# Side-chain swaps in an antibody Fv against a BON domain-containing protein

The starting design was an antibody Fv set against a helix and a neighbouring strand of a BON domain-containing protein from Actinocrinis sp. Every structure and outcome here came from prediction, with nothing measured in a lab.

Target sequence: MNAISPTDDEIRRRVVDRVIDVGGEVLDVKVTRGAVRLRGRVGEPGEIALAGMLLRRVDGVDSVVAQFTLLDEVSEEPTRG

Starting design: VH: QVQLQQSGAELVKPGASVKLSCKASGYTFTSYFMYWVKQRPGQGLEWIGEIFPSNGTTNFNEKFKSKATLTVDKSSSTAYMQLSSLTSEDSAVYYCTRGRRSDYWGQGTLVTVSA VL: DIQMTQSPASLSVSVGETVTITCRASENVYIQLAWYQQKQGKSPQLLVYAVDILADGVPSRFSGSGSGTQYSLKINSLQSEDFGSYYCQHIGIRSSTFGGGTKLEIK

Predicted complex (target, then binder):
Amino acid sequence: MNAISPTDDEIRRRVVDRVIDVGGEVLDVKVTRGAVRLRGRVGEPGEIALAGMLLRRVDGVDSVVAQFTLLDEVSEEPTRG
Amino acid sequence: QVQLQQSGAELVKPGASVKLSCKASGYTFTSYFMYWVKQRPGQGLEWIGEIFPSNGTTNFNEKFKSKATLTVDKSSSTAYMQLSSLTSEDSAVYYCTRGRRSDYWGQGTLVTVSA
Amino acid sequence: DIQMTQSPASLSVSVGETVTITCRASENVYIQLAWYQQKQGKSPQLLVYAVDILADGVPSRFSGSGSGTQYSLKINSLQSEDFGSYYCQHIGIRSSTFGGGTKLEIK
Repeated sequence: MNAISPTDDEIRRRVVDRVIDVGGEVLDVKVTRGAVRLRGRVGEPGEIALAGMLLRRVDGVDSVVAQFTLLDEVSEEPTRG
Repeated sequence: QVQLQQSGAELVKPGASVKLSCKASGYTFTSYFMYWVKQRPGQGLEWIGEIFPSNGTTNFNEKFKSKATLTVDKSSSTAYMQLSSLTSEDSAVYYCTRGRRSDYWGQGTLVTVSA
Repeated sequence: DIQMTQSPASLSVSVGETVTITCRASENVYIQLAWYQQKQGKSPQLLVYAVDILADGVPSRFSGSGSGTQYSLKINSLQSEDFGSYYCQHIGIRSSTFGGGTKLEIK
């Protein structure tokens, strides 16, 4: 990577990496000229805030619209911290 | 440079327990899940479970819930897996791997359960 | 539990051929699908994650694709170092499942 702004594909890869690294799932993601739209899932509420914070710090990201839901309210319970 | 260094081979008797270690270096240990994976000789990979070192949260494959216990020591950046009530079915190579992307793997620890 | 059915179980091919390995999930796994290579006697190595993102250092002859319940790993112009076993993996929030593996052998 050079000092010039990363491509939308590189930004897409980086935002996916961040969500996966904190234990989330990416359901859908689009990046257009640095604007990120992402749908994801996480195991507990605190991970929503962490994922959002990390996404905004990704190099090249101008804006983030992220919708994180908890793993559906099915039989799997949120991780108890 | 990311490294996961696993403990050495174990030869144990049925019914015993064993505690395997995985020492991490080259990255922020508390920022990534640690996965544990089983592979019996000539067989495929089985996911055992995961631990998040920052808070100790674990999740397991149901098959291994009563077999494996996962812990971490944050001060030494080391993850542990204890296997209890060993049988011959537990003879396998056990891997630790970093994060859900599993981009770095330990070298594996061979556990042999033999009378 | 999500089941991952990988095919073929083994494949005998020559250097230079193009290979496709498939993985079928019992339900929609979205983009939470990875592929690994394991050479005899060594640890697995990540090839592809999030369906189509190549891990660092992986040659561009490898590519992943798929959606929903059907996923594929393609190896173009097979090289001698590509022989070994390949595994797909679903990576969920609280669980993960590997496919049964594909052994890729030299013809």

Numbering runs sequentially along each chain. Binder residues are marked VH or VL, and unmarked ones belong to the target.

VL CDR-L2 lay against the helix around R12 to V16, while CDR-L1 followed the strand from E25 to L27 and CDR-L3 reached R41, V42 and L71. VH sat over the helix's end and the loop at G23. Each mutant was compared with the parent sequence, meaning the best design up to that point.

## The strand edge and the end of the helix

In the VL Q32Y mutant, predicted binding was weaker than in the parent sequence. The glutamine had rested against E25 and hydrogen-bonded to the V26 backbone. A rigid ring may fit poorly there, but the mutant yielded no reliable pose to check that against.

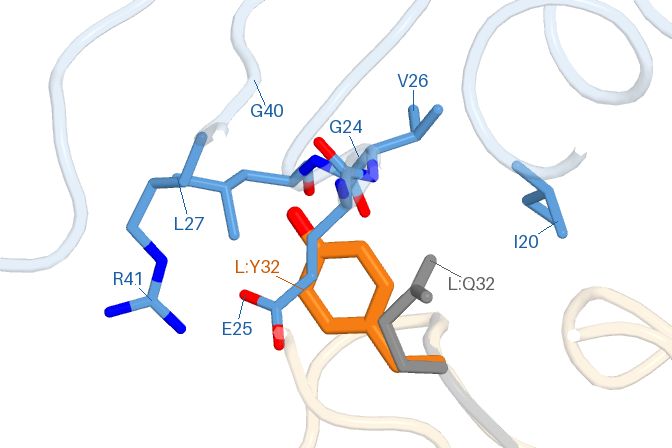
VL Q32Y near E25, V26 and L27, with the mutant laid onto the earlier pose (old side chain gray, new one orange, target residues blue). The close-ups each come from a single predicted structure, whose polar contacts are dashed; the text goes by what most predictions agree on, which may be fewer bonds.

VH F33Q was predicted to bind about as well as the parent sequence and was not kept. The phenylalanine had covered G23, whereas the glutamine only grazed L71 in a shifted pose. Gains elsewhere, such as VH R100 against E25, may have offset losses such as VL Y30 against L27.

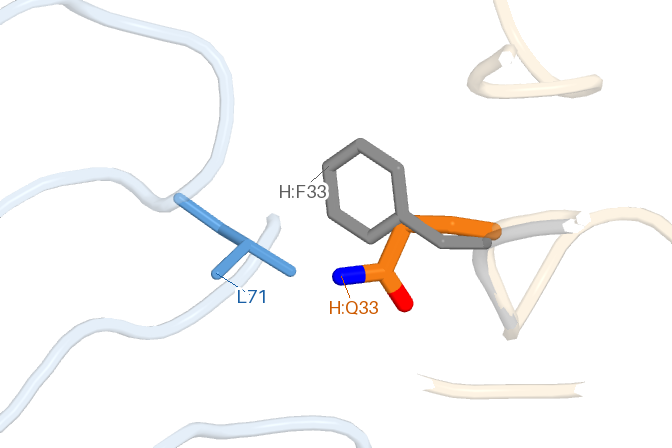
VH F33Q and L71, with the old binder laid onto the new pose.

Together, VH Y32R and VH F52R made the Fv a far better predicted binder, and this became the parent sequence. VH R32 kept the tyrosine's contact with D21 and added a salt bridge. VH F52 had made no steady contact, but its replacement bridged to E47 and hydrogen-bonded to the V22 backbone. VL R94 also paired with D72. Positive charge probably suited this acidic patch, though neither swap was tested alone.

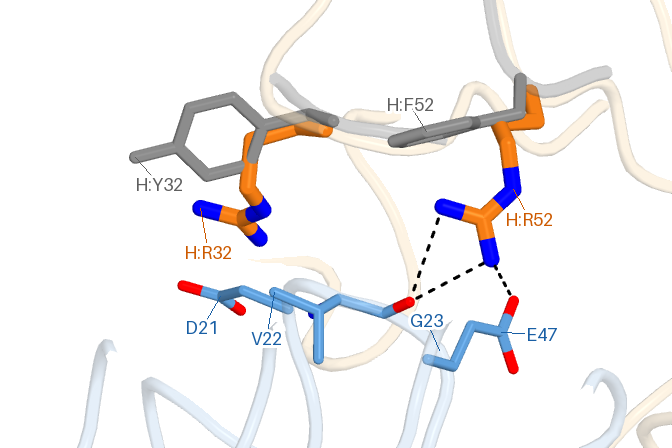
VH Y32R and VH F52R with D21, V22, G23 and E47.

## CDR-L1 along the strand

With VL I31T in place, the Fv was expected to bind better, and the swap was carried forward. Isoleucine had simply leaned on V26, while threonine hydrogen-bonded to its backbone, and VL Y49 picked up I20. The hydroxyl likely helped by satisfying an exposed polar group on the strand.

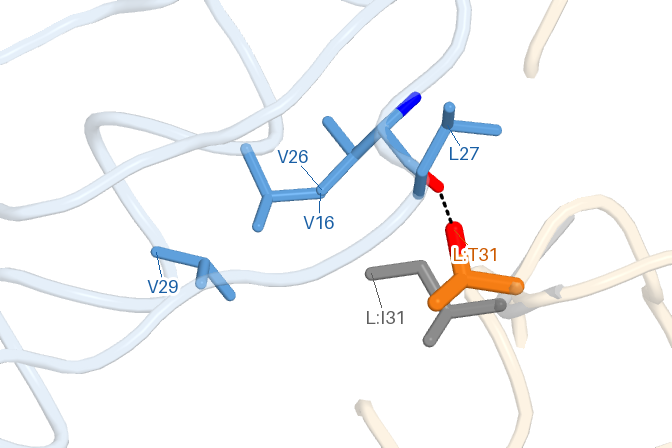
VL I31T with V16, V26, L27 and V29.

In the VL T31M mutant, predicted binding was stronger again, making it the new parent sequence. The hydrogen bond to V26 now ran backbone to backbone, and methionine lay along V26, L27, D28 and V29, although VL Y49 let go of I20. A long, flexible side chain apparently let the loop settle against the strand.

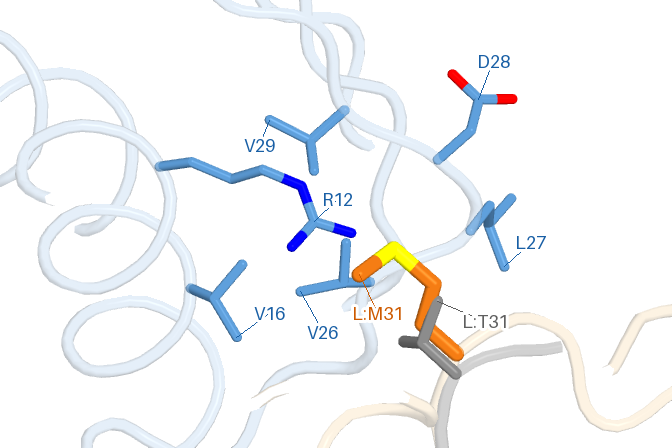
VL T31M beside the strand from V26 to V29.

VL Q32V was a much weaker predicted binder than the parent sequence. Valine still touched E25 but had no amide to hydrogen-bond with the V26 backbone. That bond probably mattered, and a salt bridge gained between VL R94 and D72 did not compensate.

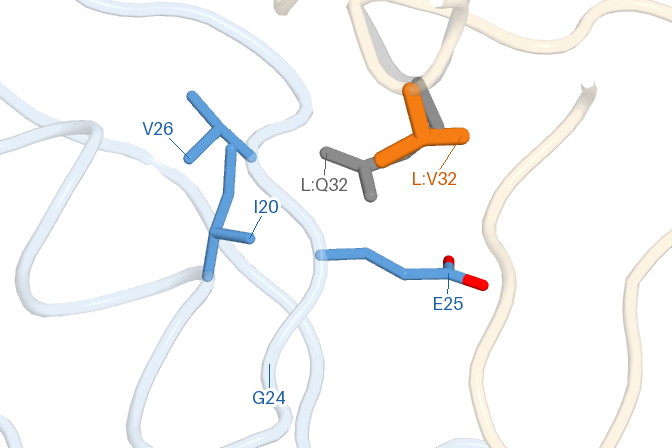
VL Q32V with I20, G24, E25 and V26.

## The CDR3 loops and the helix face

Relative to the parent sequence, VH R101N made the Fv a far poorer predicted binder. Arginine had lain against D17 and I20 and formed salt bridges with D17 and D21. The short, neutral asparagine kept only I20, and VH R100 lost its own contact there. Leaving the helix's acids without this partner was the likely cost.

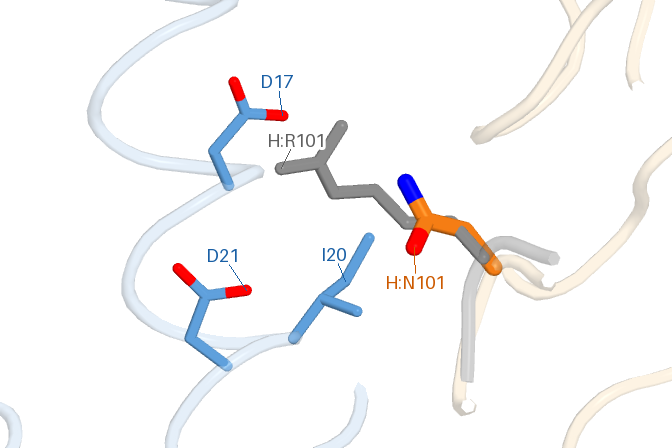
VH R101N with D17, I20 and D21.

With VL G92H and VL R94Y in place, the Fv was expected to bind worse. Glycine had scarcely reached E25, whereas histidine hydrogen-bonded to it and touched L71. Tyrosine kept the arginine's hydrogen bond to the G43 backbone and also met L71. These added contacts don't explain the decline. Losing glycine's flexibility or arginine's charge might, but the swaps were not separated.

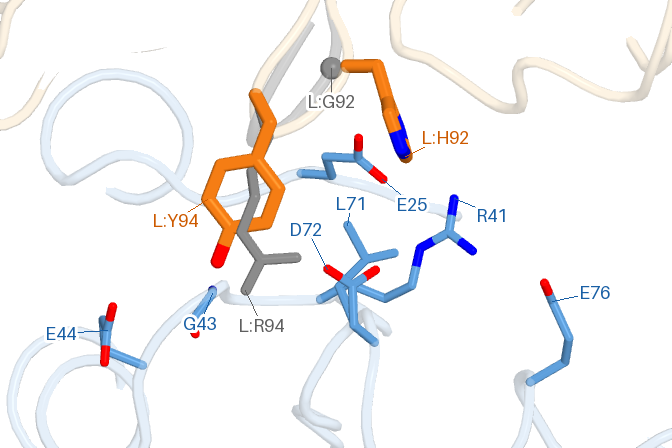
VL G92H and VL R94Y near E25, G43, L71 and D72.

In the VL I53V mutant, modelled binding was much weaker than in the parent sequence. Isoleucine had rested on R13 and V16, and valine reached only R13. The missing carbon seems to have supplied an important hydrophobic contact with the helix.

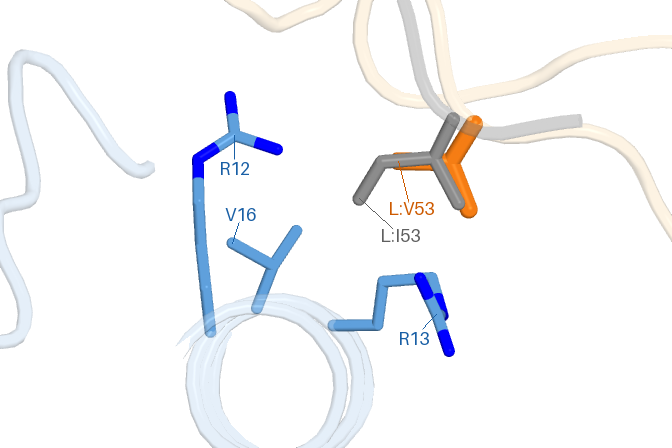
VL I53V with R12, R13 and V16.

## CDR-L1 and the surrounding VL surface

VL Y30L was a weaker predicted binder than the parent sequence. Tyrosine had sat against L27, while leucine only brushed L27 and R41. Next door, VL M31 lost its backbone bond to V26 and its contacts with L27 and D28, which suggests the tyrosine helped hold the loop on the strand.

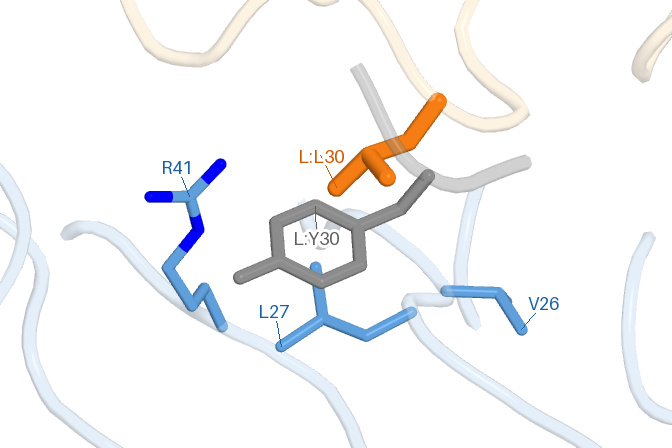
VL Y30L with V26, L27 and R41.

VL M31Y made the Fv a poorer predicted binder than the parent sequence. Tyrosine preserved both the backbone bond to V26 and the packing from V26 to V29, so the contacts leave the difference unexplained.

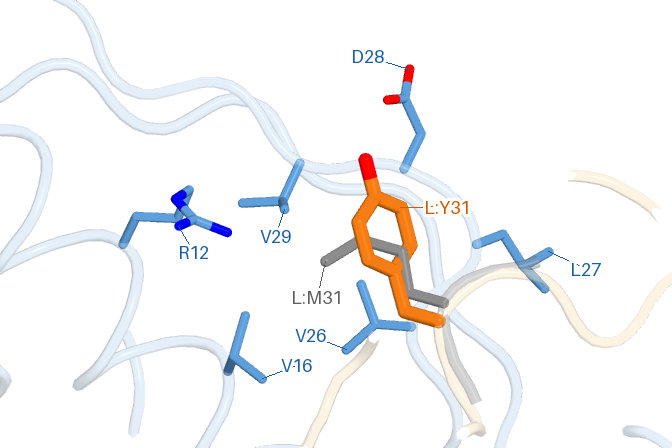
VL M31Y with R12, V16 and the strand from V26 to V29.

With VL M31V in place, the Fv was expected to bind far worse. Valine touched only V26, much as the original isoleucine had, and the backbone bond disappeared. VL I93 also came off G43. A short, branched side chain probably could not match methionine's reach or, lacking threonine's hydroxyl, offer a polar substitute.

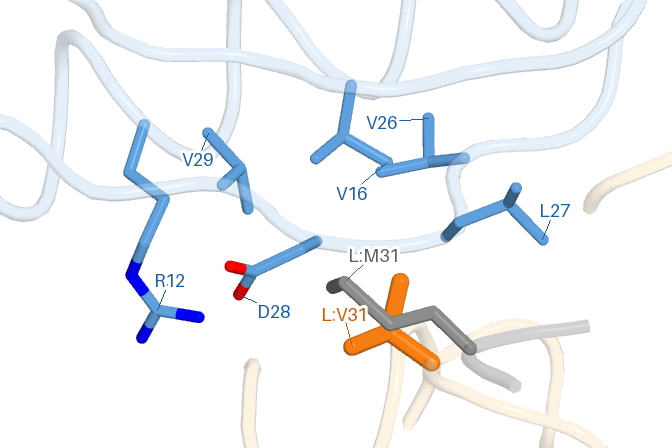
VL M31V with R12, V16 and the strand from V26 to V29.

In the mutant combining VL Q32K and VL I93Y, predicted binding was far weaker than in the parent sequence. Lysine formed a salt bridge with E25 but gave up the glutamine's bond to the V26 backbone. Tyrosine kept the isoleucine's contacts with E25, G43 and L71 while losing G24, R41 and V42. Hydrogen bonds from VL M31 to V26 and VL R94 to G43 also went. Either swap could have been responsible, though the loss at VL position 32 echoed the valine mutant.

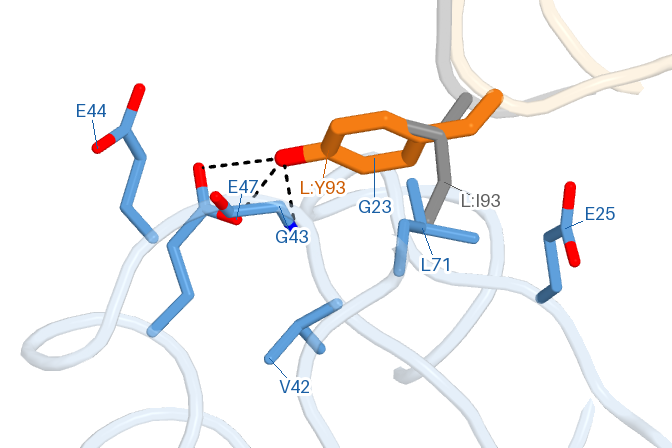
VL I93Y with E25, V42, G43 and L71.

The pairing of VL M31Y and VL Y49R gave a much weaker predicted binder than the parent sequence. The pose shifted, and VL Y31 left the strand for R12, R13 and V16. At framework position 49, arginine traded the tyrosine's hydrogen bonds to R13 and D17 for a salt bridge with D17. VH R32 lost packing on D21, and VH R52 its bond to V22. VL M31Y alone had kept its strand contacts and cost less, so the arginine, or the combination, probably drove the shift.

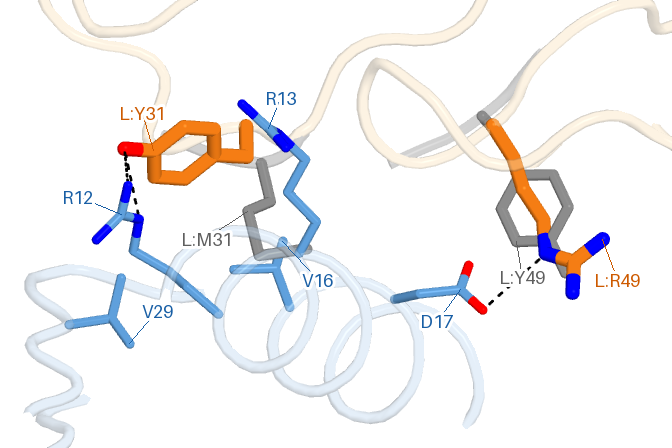
VL M31Y and VL Y49R with R12, R13, V16 and D17, the old binder laid onto the new pose.

## Around the G23 loop

Relative to the parent sequence, VH F33Y made the Fv a poorer predicted binder. Both rings rested on G23, so the contacts offer no explanation. The added hydroxyl may have lacked a partner, though polar glutamine had been tolerated earlier in a different pose.

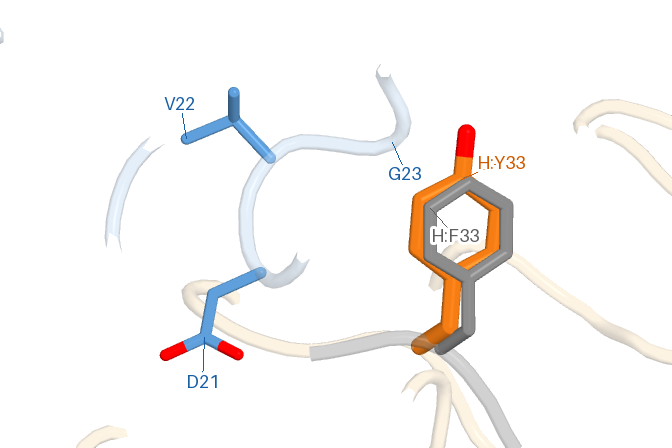
VH F33Y with D21, V22 and G23.

With VH R100I and VL Y30F in place, the Fv was expected to bind far worse. The arginine had lain against I20 and G23 and hydrogen-bonded to the G23 backbone, and the tyrosine had rested on L27. Both swaps removed hydrogen-bonding groups, but no dependable pose emerged and their effects could not be separated.

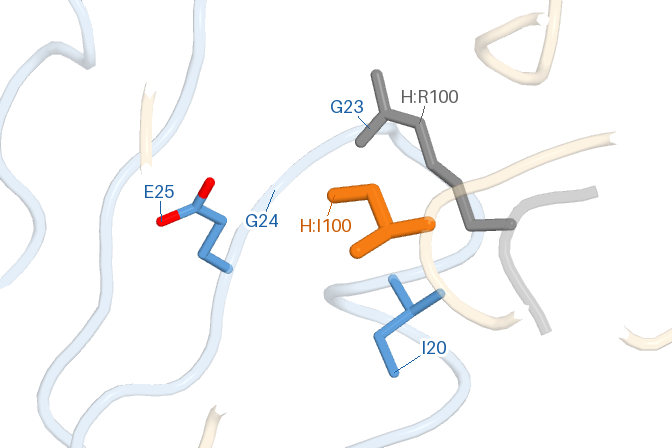
VH R100I with I20, G23, G24 and E25.

## The interface as a whole

The best design carried VH Y32R, VH F52R and VL I31M, the last reached by way of threonine. It was predicted to bind far better than the starting design, with a confidently modelled interface.

Final design: VH: QVQLQQSGAELVKPGASVKLSCKASGYTFTSRFMYWVKQRPGQGLEWIGEIRPSNGTTNFNEKFKSKATLTVDKSSSTAYMQLSSLTSEDSAVYYCTRGRRSDYWGQGTLVTVSA VL: DIQMTQSPASLSVSVGETVTITCRASENVYMQLAWYQQKQGKSPQLLVYAVDILADGVPSRFSGSGSGTQYSLKINSLQSEDFGSYYCQHIGIRSSTFGGGTKLEIK

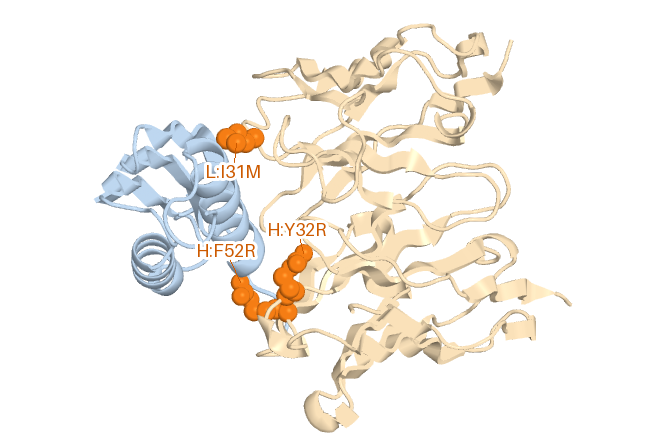
The whole final complex, target in pale blue and binder in pale orange, with side chains that differ from the start as orange spheres.

The predictions favored positive charge facing the target's acids: VH R101 at D17 and D21, and the jointly introduced VH R32 and VH R52 at D21 and E47. Along the strand, they favored a long, flexible VL M31, flanked by VL Y30 against L27 and the amide of VL Q32 on the V26 backbone. On the helix, VL I53 supplied the hydrophobic reach to V16.

VL D52 and VL D56 paired with R12 and R13 but were never varied. VH R100, VL Y49 and VL I93 also made close contacts, but were changed only in double mutants.

The predictions argued against shortening VL M31, VL I53 or VH R101, replacing VL Q32 or VL Y30, and putting tyrosine at VL 31 or VH 33. New salt bridges did not rescue mutants that lost their hydrogen bonds to the V26 backbone.